# Side-chain swaps in a minibinder against a MoaF-like protein

The target is a MoaF-like domain-containing protein from Pseudomonadota.

Target sequence: MNTAPALPLFAGRRFRVSYDGLAADNVYSADGRHVQYAILSGAYAGAQGEAACEWQQISEGVYALSWQEADGATVVHVDDFVGGRSLAWFTATDGSFHRMQGPLAAL

Starting minibinder: SERERLERELRRSKRVLRGTFKSFENVLVGVERILAEMKADGASEEALNEFLDGAGENKKRYIRTIAELEEKIARLERELAAL

Co-folded model of the target and the binder:
Amino acid sequence: MNTAPALPLFAGRRFRVSYDGLAADNVYSADGRHVQYAILSGAYAGAQGEAACEWQQISEGVYALSWQEADGATVVHVDDFVGGRSLAWFTATDGSFHRMQGPLAAL
Amino acid sequence: SERERLERELRRSKRVLRGTFKSFENVLVGVERILAEMKADGASEEALNEFLDGAGENKKRYIRTIAELEEKIARLERELAAL
């Protein structure tokens, strides 16, 4: 076999998501299986960490991504890396649930 | 049973409290690190202030959440003691 499964478009790259009231930077490992996240604004500003990232390609340039933070909070994205848009669902450890959307930009 | 229900809820609440403390510690570390990185990257004063305002609100949220969890745990312990 002369090919391995293709790496996701976000592998080894850095991105900013800008939702209403929340901006965050996500840095993906070279194999795309880990994310380093940092929240830059909003009620969760200062939150940061590293998590194992699971992903599945939905269509050309569009991925579903998910990870769980160390405190148990969960993050799900549907990210269009070509079109520059992100949808996100964040469930905090207290059960509060946030549906967000906005620009996704390469850094 | 009622005792078993209260014991499960108490264990869950203590686990959530521990996770909340851990998350709060990560935020305290993150505020220092992210602020330093933003300054090194030349972030505007407006961006820095927005971050600090948000971080302040996040810290207040953790303090409030921890207080609420501690009170819930105390209540559950009193209910168990009354059985």

All structures and binding outcomes here are computed predictions, not assay measurements.

## Contacts with target Q48 and the A43–A45 loop

Given R33->Q/R61->V, the variant is expected to bind far worse than the starting design, which stays the running best. R33, on binder helix 1, hydrogen-bonds to target Q48, while R61, on helix 2, rests against target Y44. The shorter replacements may not reach, but the variant has no reliable placement on the target to check this against.

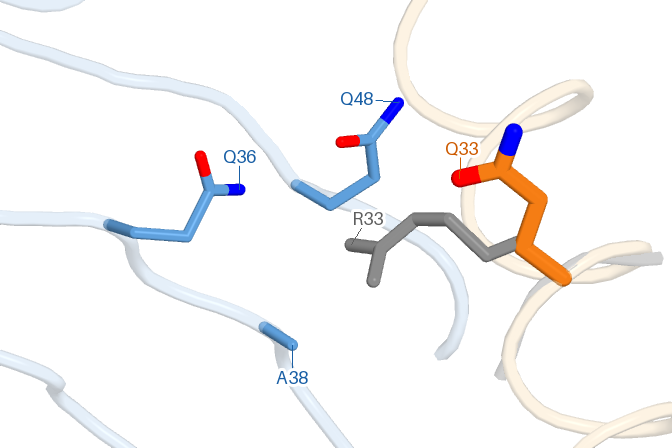
R33->Q near target Q36, A38 and Q48, with the old side chain gray, the new one orange and target residues blue. Only one of the repeated predictions is pictured each time, with dashes for its possible hydrogen bonds; the discussion ignores those that don't recur across predictions.

If N58->Y/Y62->N goes ahead, the running best is predicted to remain much the better binder. Binder N58 sits against target A43 and Y44 and hydrogen-bonds to the backbone of Y44 and A45, whereas binder Y62 only grazes target D71. The new binding mode is uncertain, but a bulky tyrosine probably cannot reproduce the small amide's bonds.

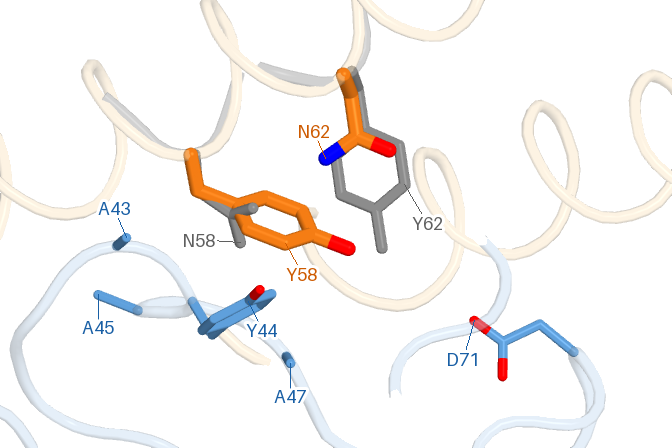
N58->Y/Y62->N with target A43, Y44, A45, A47 and D71.

With S13->T/K60->A, the binder is predicted to hold the target more firmly, and this becomes the running best. Neither position keeps a contact with the target, before or after. Elsewhere, binder N26 gains hydrogen bonds to target Q48 and binder E57 meets target A43, while binder S23 and V27 ease off target D71 and G46. Alanine may stabilize helix 2, but the contacts give no direct explanation.

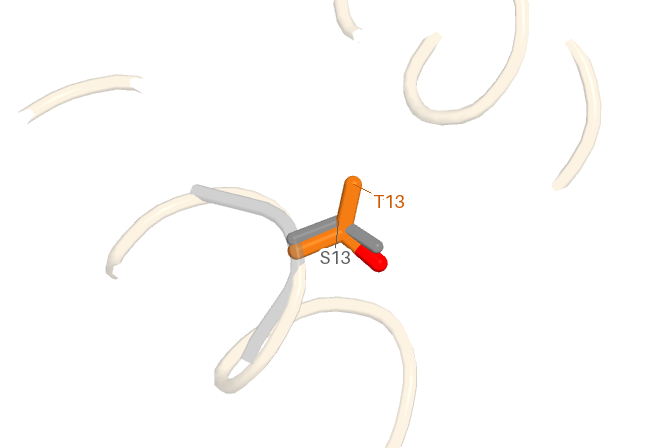
S13->T, with no target residue close enough to draw.

Computationally, the binder carrying N26->Q/A55->L binds far less well than the running best. Binder N26 hydrogen-bonds to both backbone and side chain of target Q48, and binder A55 lies against target A45. Both swaps add bulk where the fit may already be close, though the variant's position is too uncertain to tell which hurts.

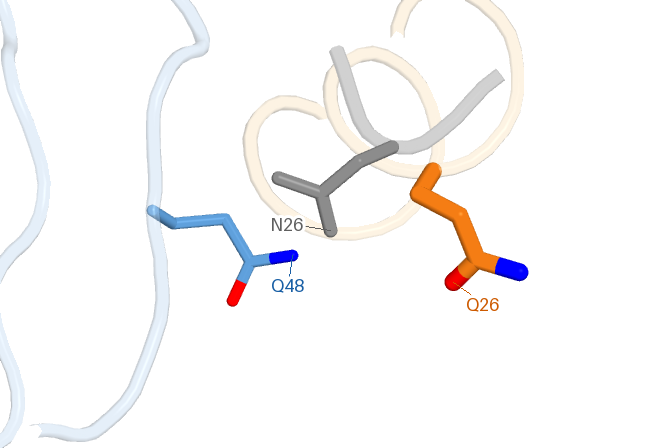
N26->Q beside target Q48.

Given R33->K/F51->M, the variant is expected to fall short of the running best. The ring of binder F51 covers target L40, A45 and G46, while methionine keeps only L40. Lysine loses R33's light touch on target Q48, and binder N26 loses hydrogen bonds there too, although binder S23 and V27 recover their earlier contacts. A flat ring plausibly covers these small target residues better than a flexible chain.

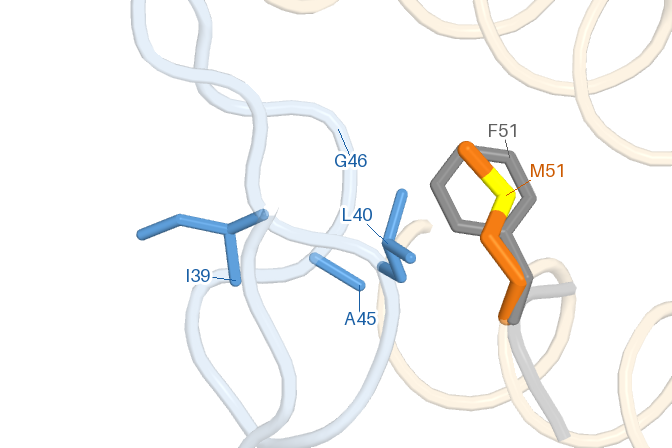
F51->M with target I39, L40, A45 and G46.

## Helix faces along target A38–Q48

If G54->Y/E57->V goes ahead, the running best should stay far ahead in predicted binding. Binder G54 skims target G42, A43 and A45. Tyrosine adds packing against target S41 and G42, but valine loses E57's contact with A43. Binder A55 also leaves target A45, and binder N58 loses its bond to the target Y44 backbone, suggesting that the ring props the helix away from the loop.

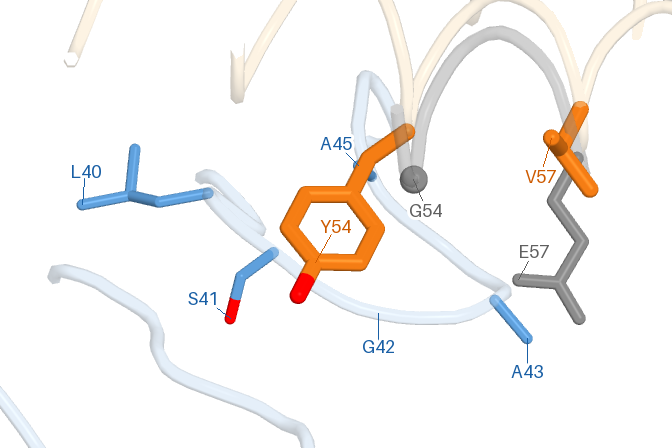
G54->Y/E57->V with target L40, S41, G42, A43 and A45.

With A55->L/N58->L, the modelled hold is much weaker than the running best's, and no clear binding mode emerges. Leucine's side chain cannot make N58's hydrogen bonds to the target backbone at Y44 and A45, and the other leucine may crowd target A45 where alanine fits.

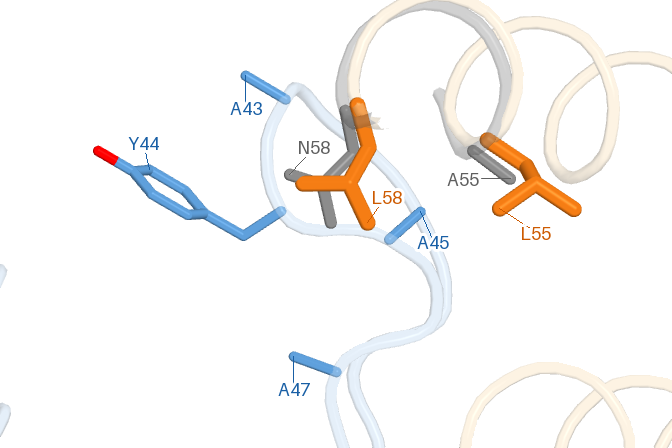
A55->L/N58->L with target A43, Y44, A45 and A47.

Computationally, I34->T/F51->W compares very unfavorably with the running best. Binder I34 lies against target A38, G46 and Q48, and binder F51 against target L40, A45 and G46. The variant cannot be placed reliably, but threonine removes hydrophobic surface from this patch, and tryptophan may be too large for it.

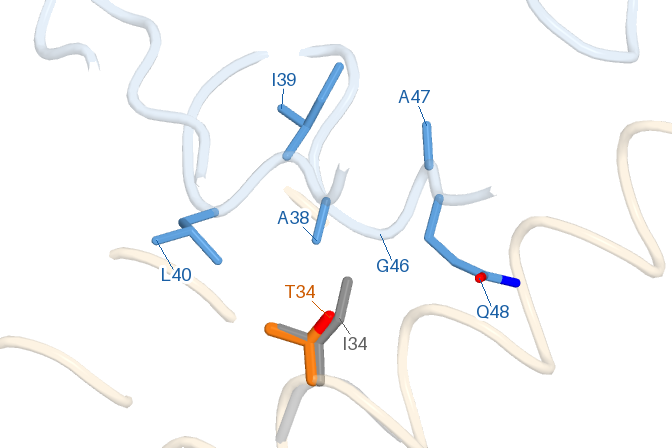
I34->T with target A38, I39, L40, G46, A47 and Q48.

Given G30->Y/F51->V, binding is expected to fall far below the running best's. Binder G30 passes lightly over target G46 and Q48, where a ring may have no room, and valine probably cannot span the target L40–G46 surface as F51 does. No trustworthy complex is available to separate the two effects.

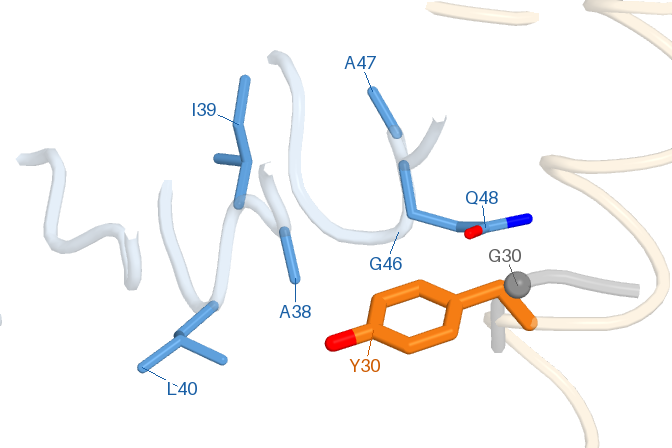
G30->Y with target A38, I39, L40, G46, A47 and Q48.

If G54->D/R61->P goes ahead, the running best is predicted to win by a wide margin. Where glycine only skims the loop, aspartate gains a hydrogen bond to the target G42 backbone. However, proline loses R61's packing against target Y44 and may distort helix 2, and binder E50 and E57 come off target S41 and A43. A new hydrogen bond need not mean a better interface.

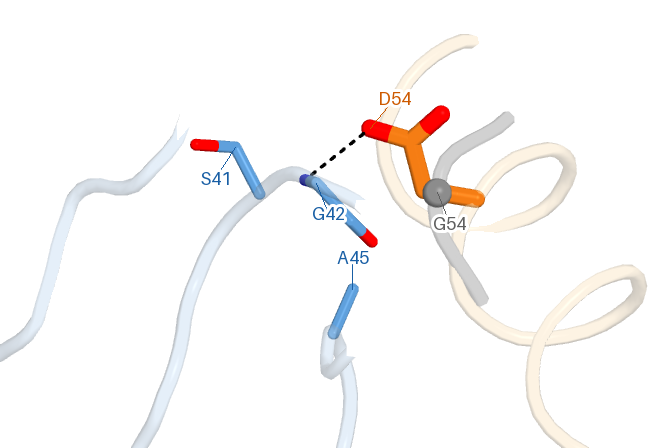
G54->D with target S41, G42 and A45.

With V27->T/G30->L, the binder is predicted to hold far less firmly than the running best. Binder V27 brushes target A45, G46 and A47, and binder G30 brushes G46 and Q48. The new geometry is unresolved, as with G30->Y, which hints that helix 1 needs glycine here to lie close to the strand.

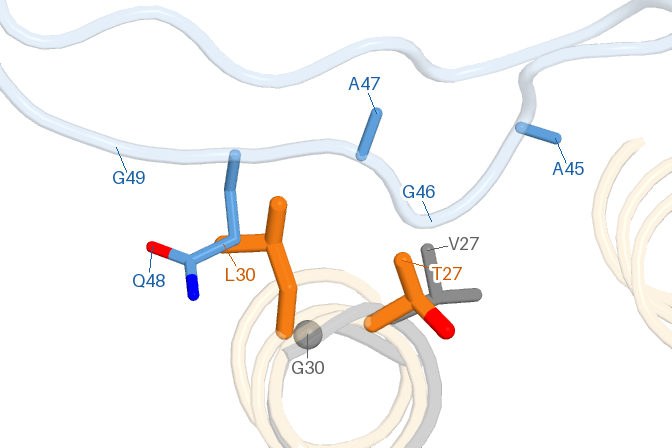
V27->T/G30->L with target A45, G46, A47, Q48 and G49.

## The target A70–D71 loop and the interface rim

Computationally, the binder carrying S23->Q/V27->S binds better than the running best and replaces it. Binder S23 hardly reaches target D71, whereas the longer glutamine hydrogen-bonds to it and packs against both A70 and D71. Position 27 stays in light contact with target G46 and A47. Binder N58 gains a backbone-to-backbone bond with target A43, binder I34 moves from target A38 to L40, and binder N26 trades some hydrogen bonding for packing at target Q48. Glutamine's reach is a plausible reason, but the swaps are not tested apart.

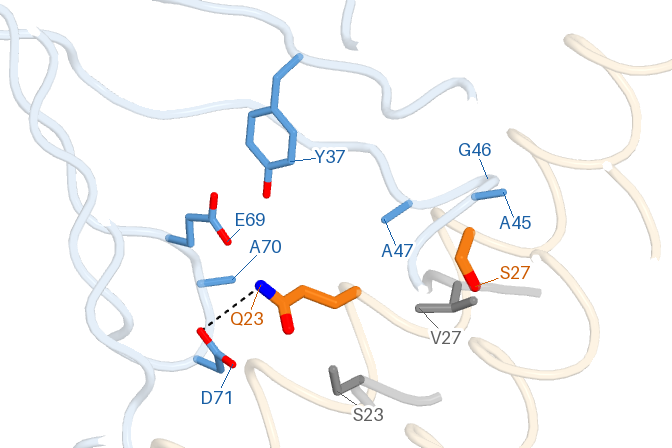
S23->Q/V27->S with target Y37, A45, G46, A47, E69, A70 and D71.

Given G19->L/T20->N, the variant is expected to trail the new running best. Leucine turns glycine's faint contact with target A70 into packing, and position 20 still only grazes target D71. Binder N26 loses its packing against target Q48, which may outweigh the gain at the edge.

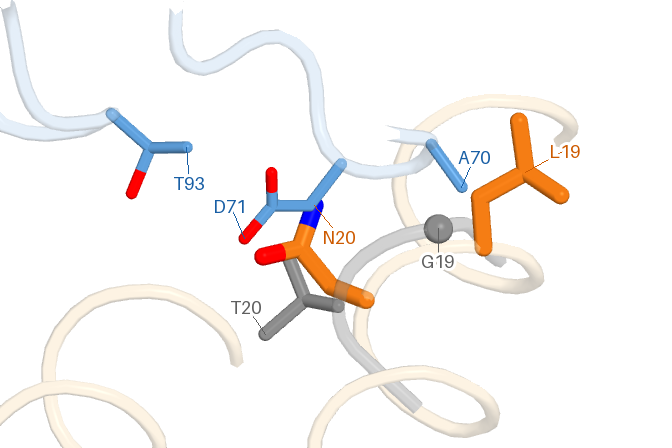
G19->L/T20->N with target A70, D71 and T93.

If K22->L/E57->I goes ahead, the running best is predicted to be outperformed, so both swaps carry forward. Binder K22 has no lasting contact, while leucine just reaches target A70. Isoleucine sits against target A43, as E57 does. The contacts change too little to explain much, but nonpolar side chains may suit these alanines better than charged ones.

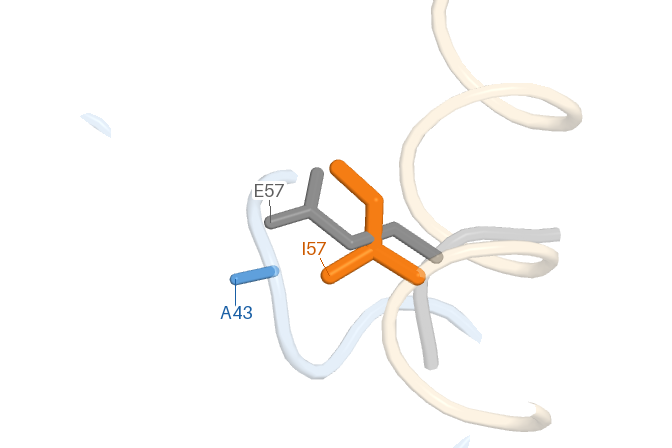
E57->I beside target A43.

## Around the target A47–Q48 strand

With N26->E/G54->D, the predicted hold is far weaker than the running best's. Binder N26 packs against target Q48 and makes a backbone hydrogen bond with it, while binder G54 skims the target G42–A45 loop. The variant has no dependable placement, but burying two larger, charged groups would probably be costly.

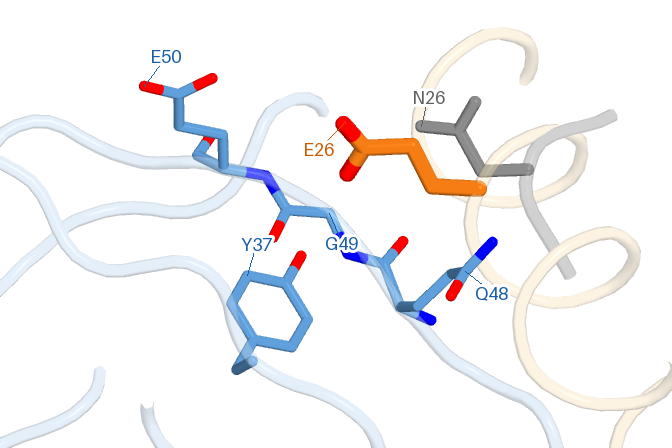
N26->E with target Y37, Q48, G49 and E50.

Computationally, N26->H/I34->W binds much worse than the running best. Where I34 rests on target L40, tryptophan spreads over target D25, V27, Q36, Y37, A38 and Q48, hydrogen-bonding to Q48. Histidine gives up N26's hold on Q48 and only grazes target E50. The binder shifts, and despite some new contacts, its Q23, F51 and I57 lose interactions with target D71, A45 and A43, respectively. The local gain seems to cost the wider fit.

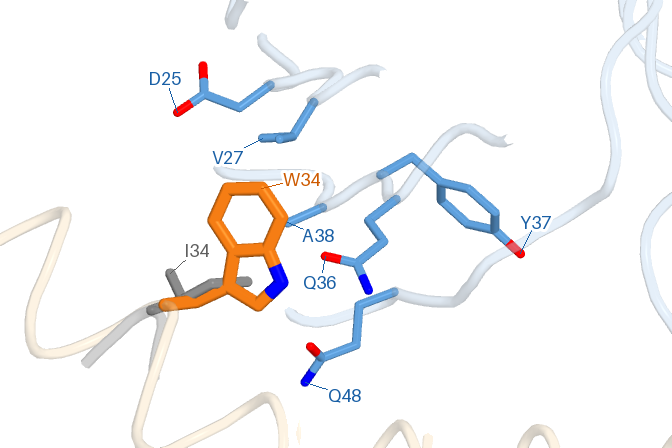
I34->W with target D25, V27, Q36, Y37, A38 and Q48.

Given V29->E/Y62->L, the variant is expected to fall far short of the running best. Binder V29 and Y62 only brush target Q48 and A47, respectively. Neither replacement keeps a contact, and the binder shifts. Such faint contacts do not explain so large a loss.

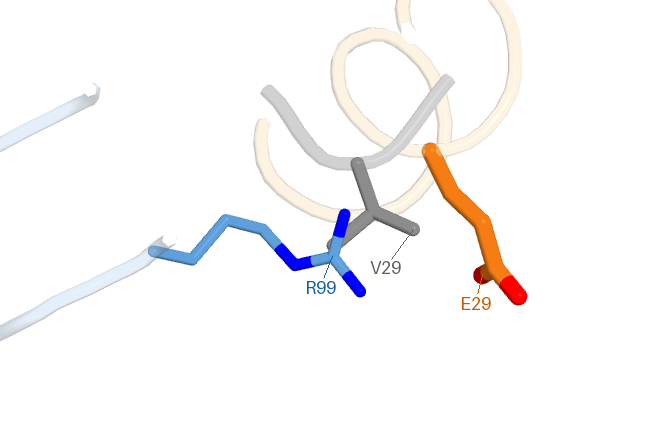
V29->E with target R99.

## The whole interface

The best design carries S13->T/K22->L/S23->Q/V27->S/E57->I/K60->A. It is predicted to bind far better than the start, with a confidently modelled interface.

Final sequence: SERERLERELRRTKRVLRGTFLQFENSLVGVERILAEMKADGASEEALNEFLDGAGINKARYIRTIAELEEKIARLERELAAL

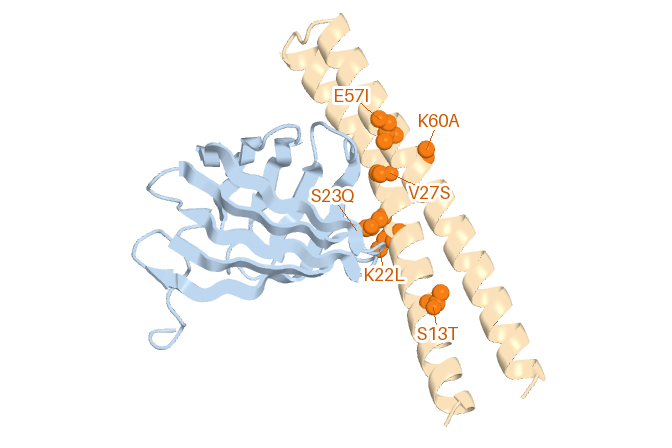
The final complex, with the target pale blue, the binder pale orange and side chains that differ from the start as orange spheres.

The predictions favor a hydrophobic center, with binder I34 on target L40 and a phenylalanine at 51 across target L40, A45 and G46. Along the target loop, they favor a small amide at binder 58, against Y44 and backbone-bonded to A43, and a long arginine at 61 on Y44. On helix 1, binder N26 and R33 hydrogen-bond to target Q48, and a glutamine at 23 reaches target D71. Nonpolar residues at binder 22 and 57 appear to suit target A70 and A43.

Because all swaps come in pairs, each single-position preference is an inference. The predictions favor keeping binder G30, G54 and A55 small, and they disfavor resizing N26, I34 or F51, replacing N58's amide, or putting proline at 61. Above all, they disfavor added bulk that wins a local contact while dislodging established ones.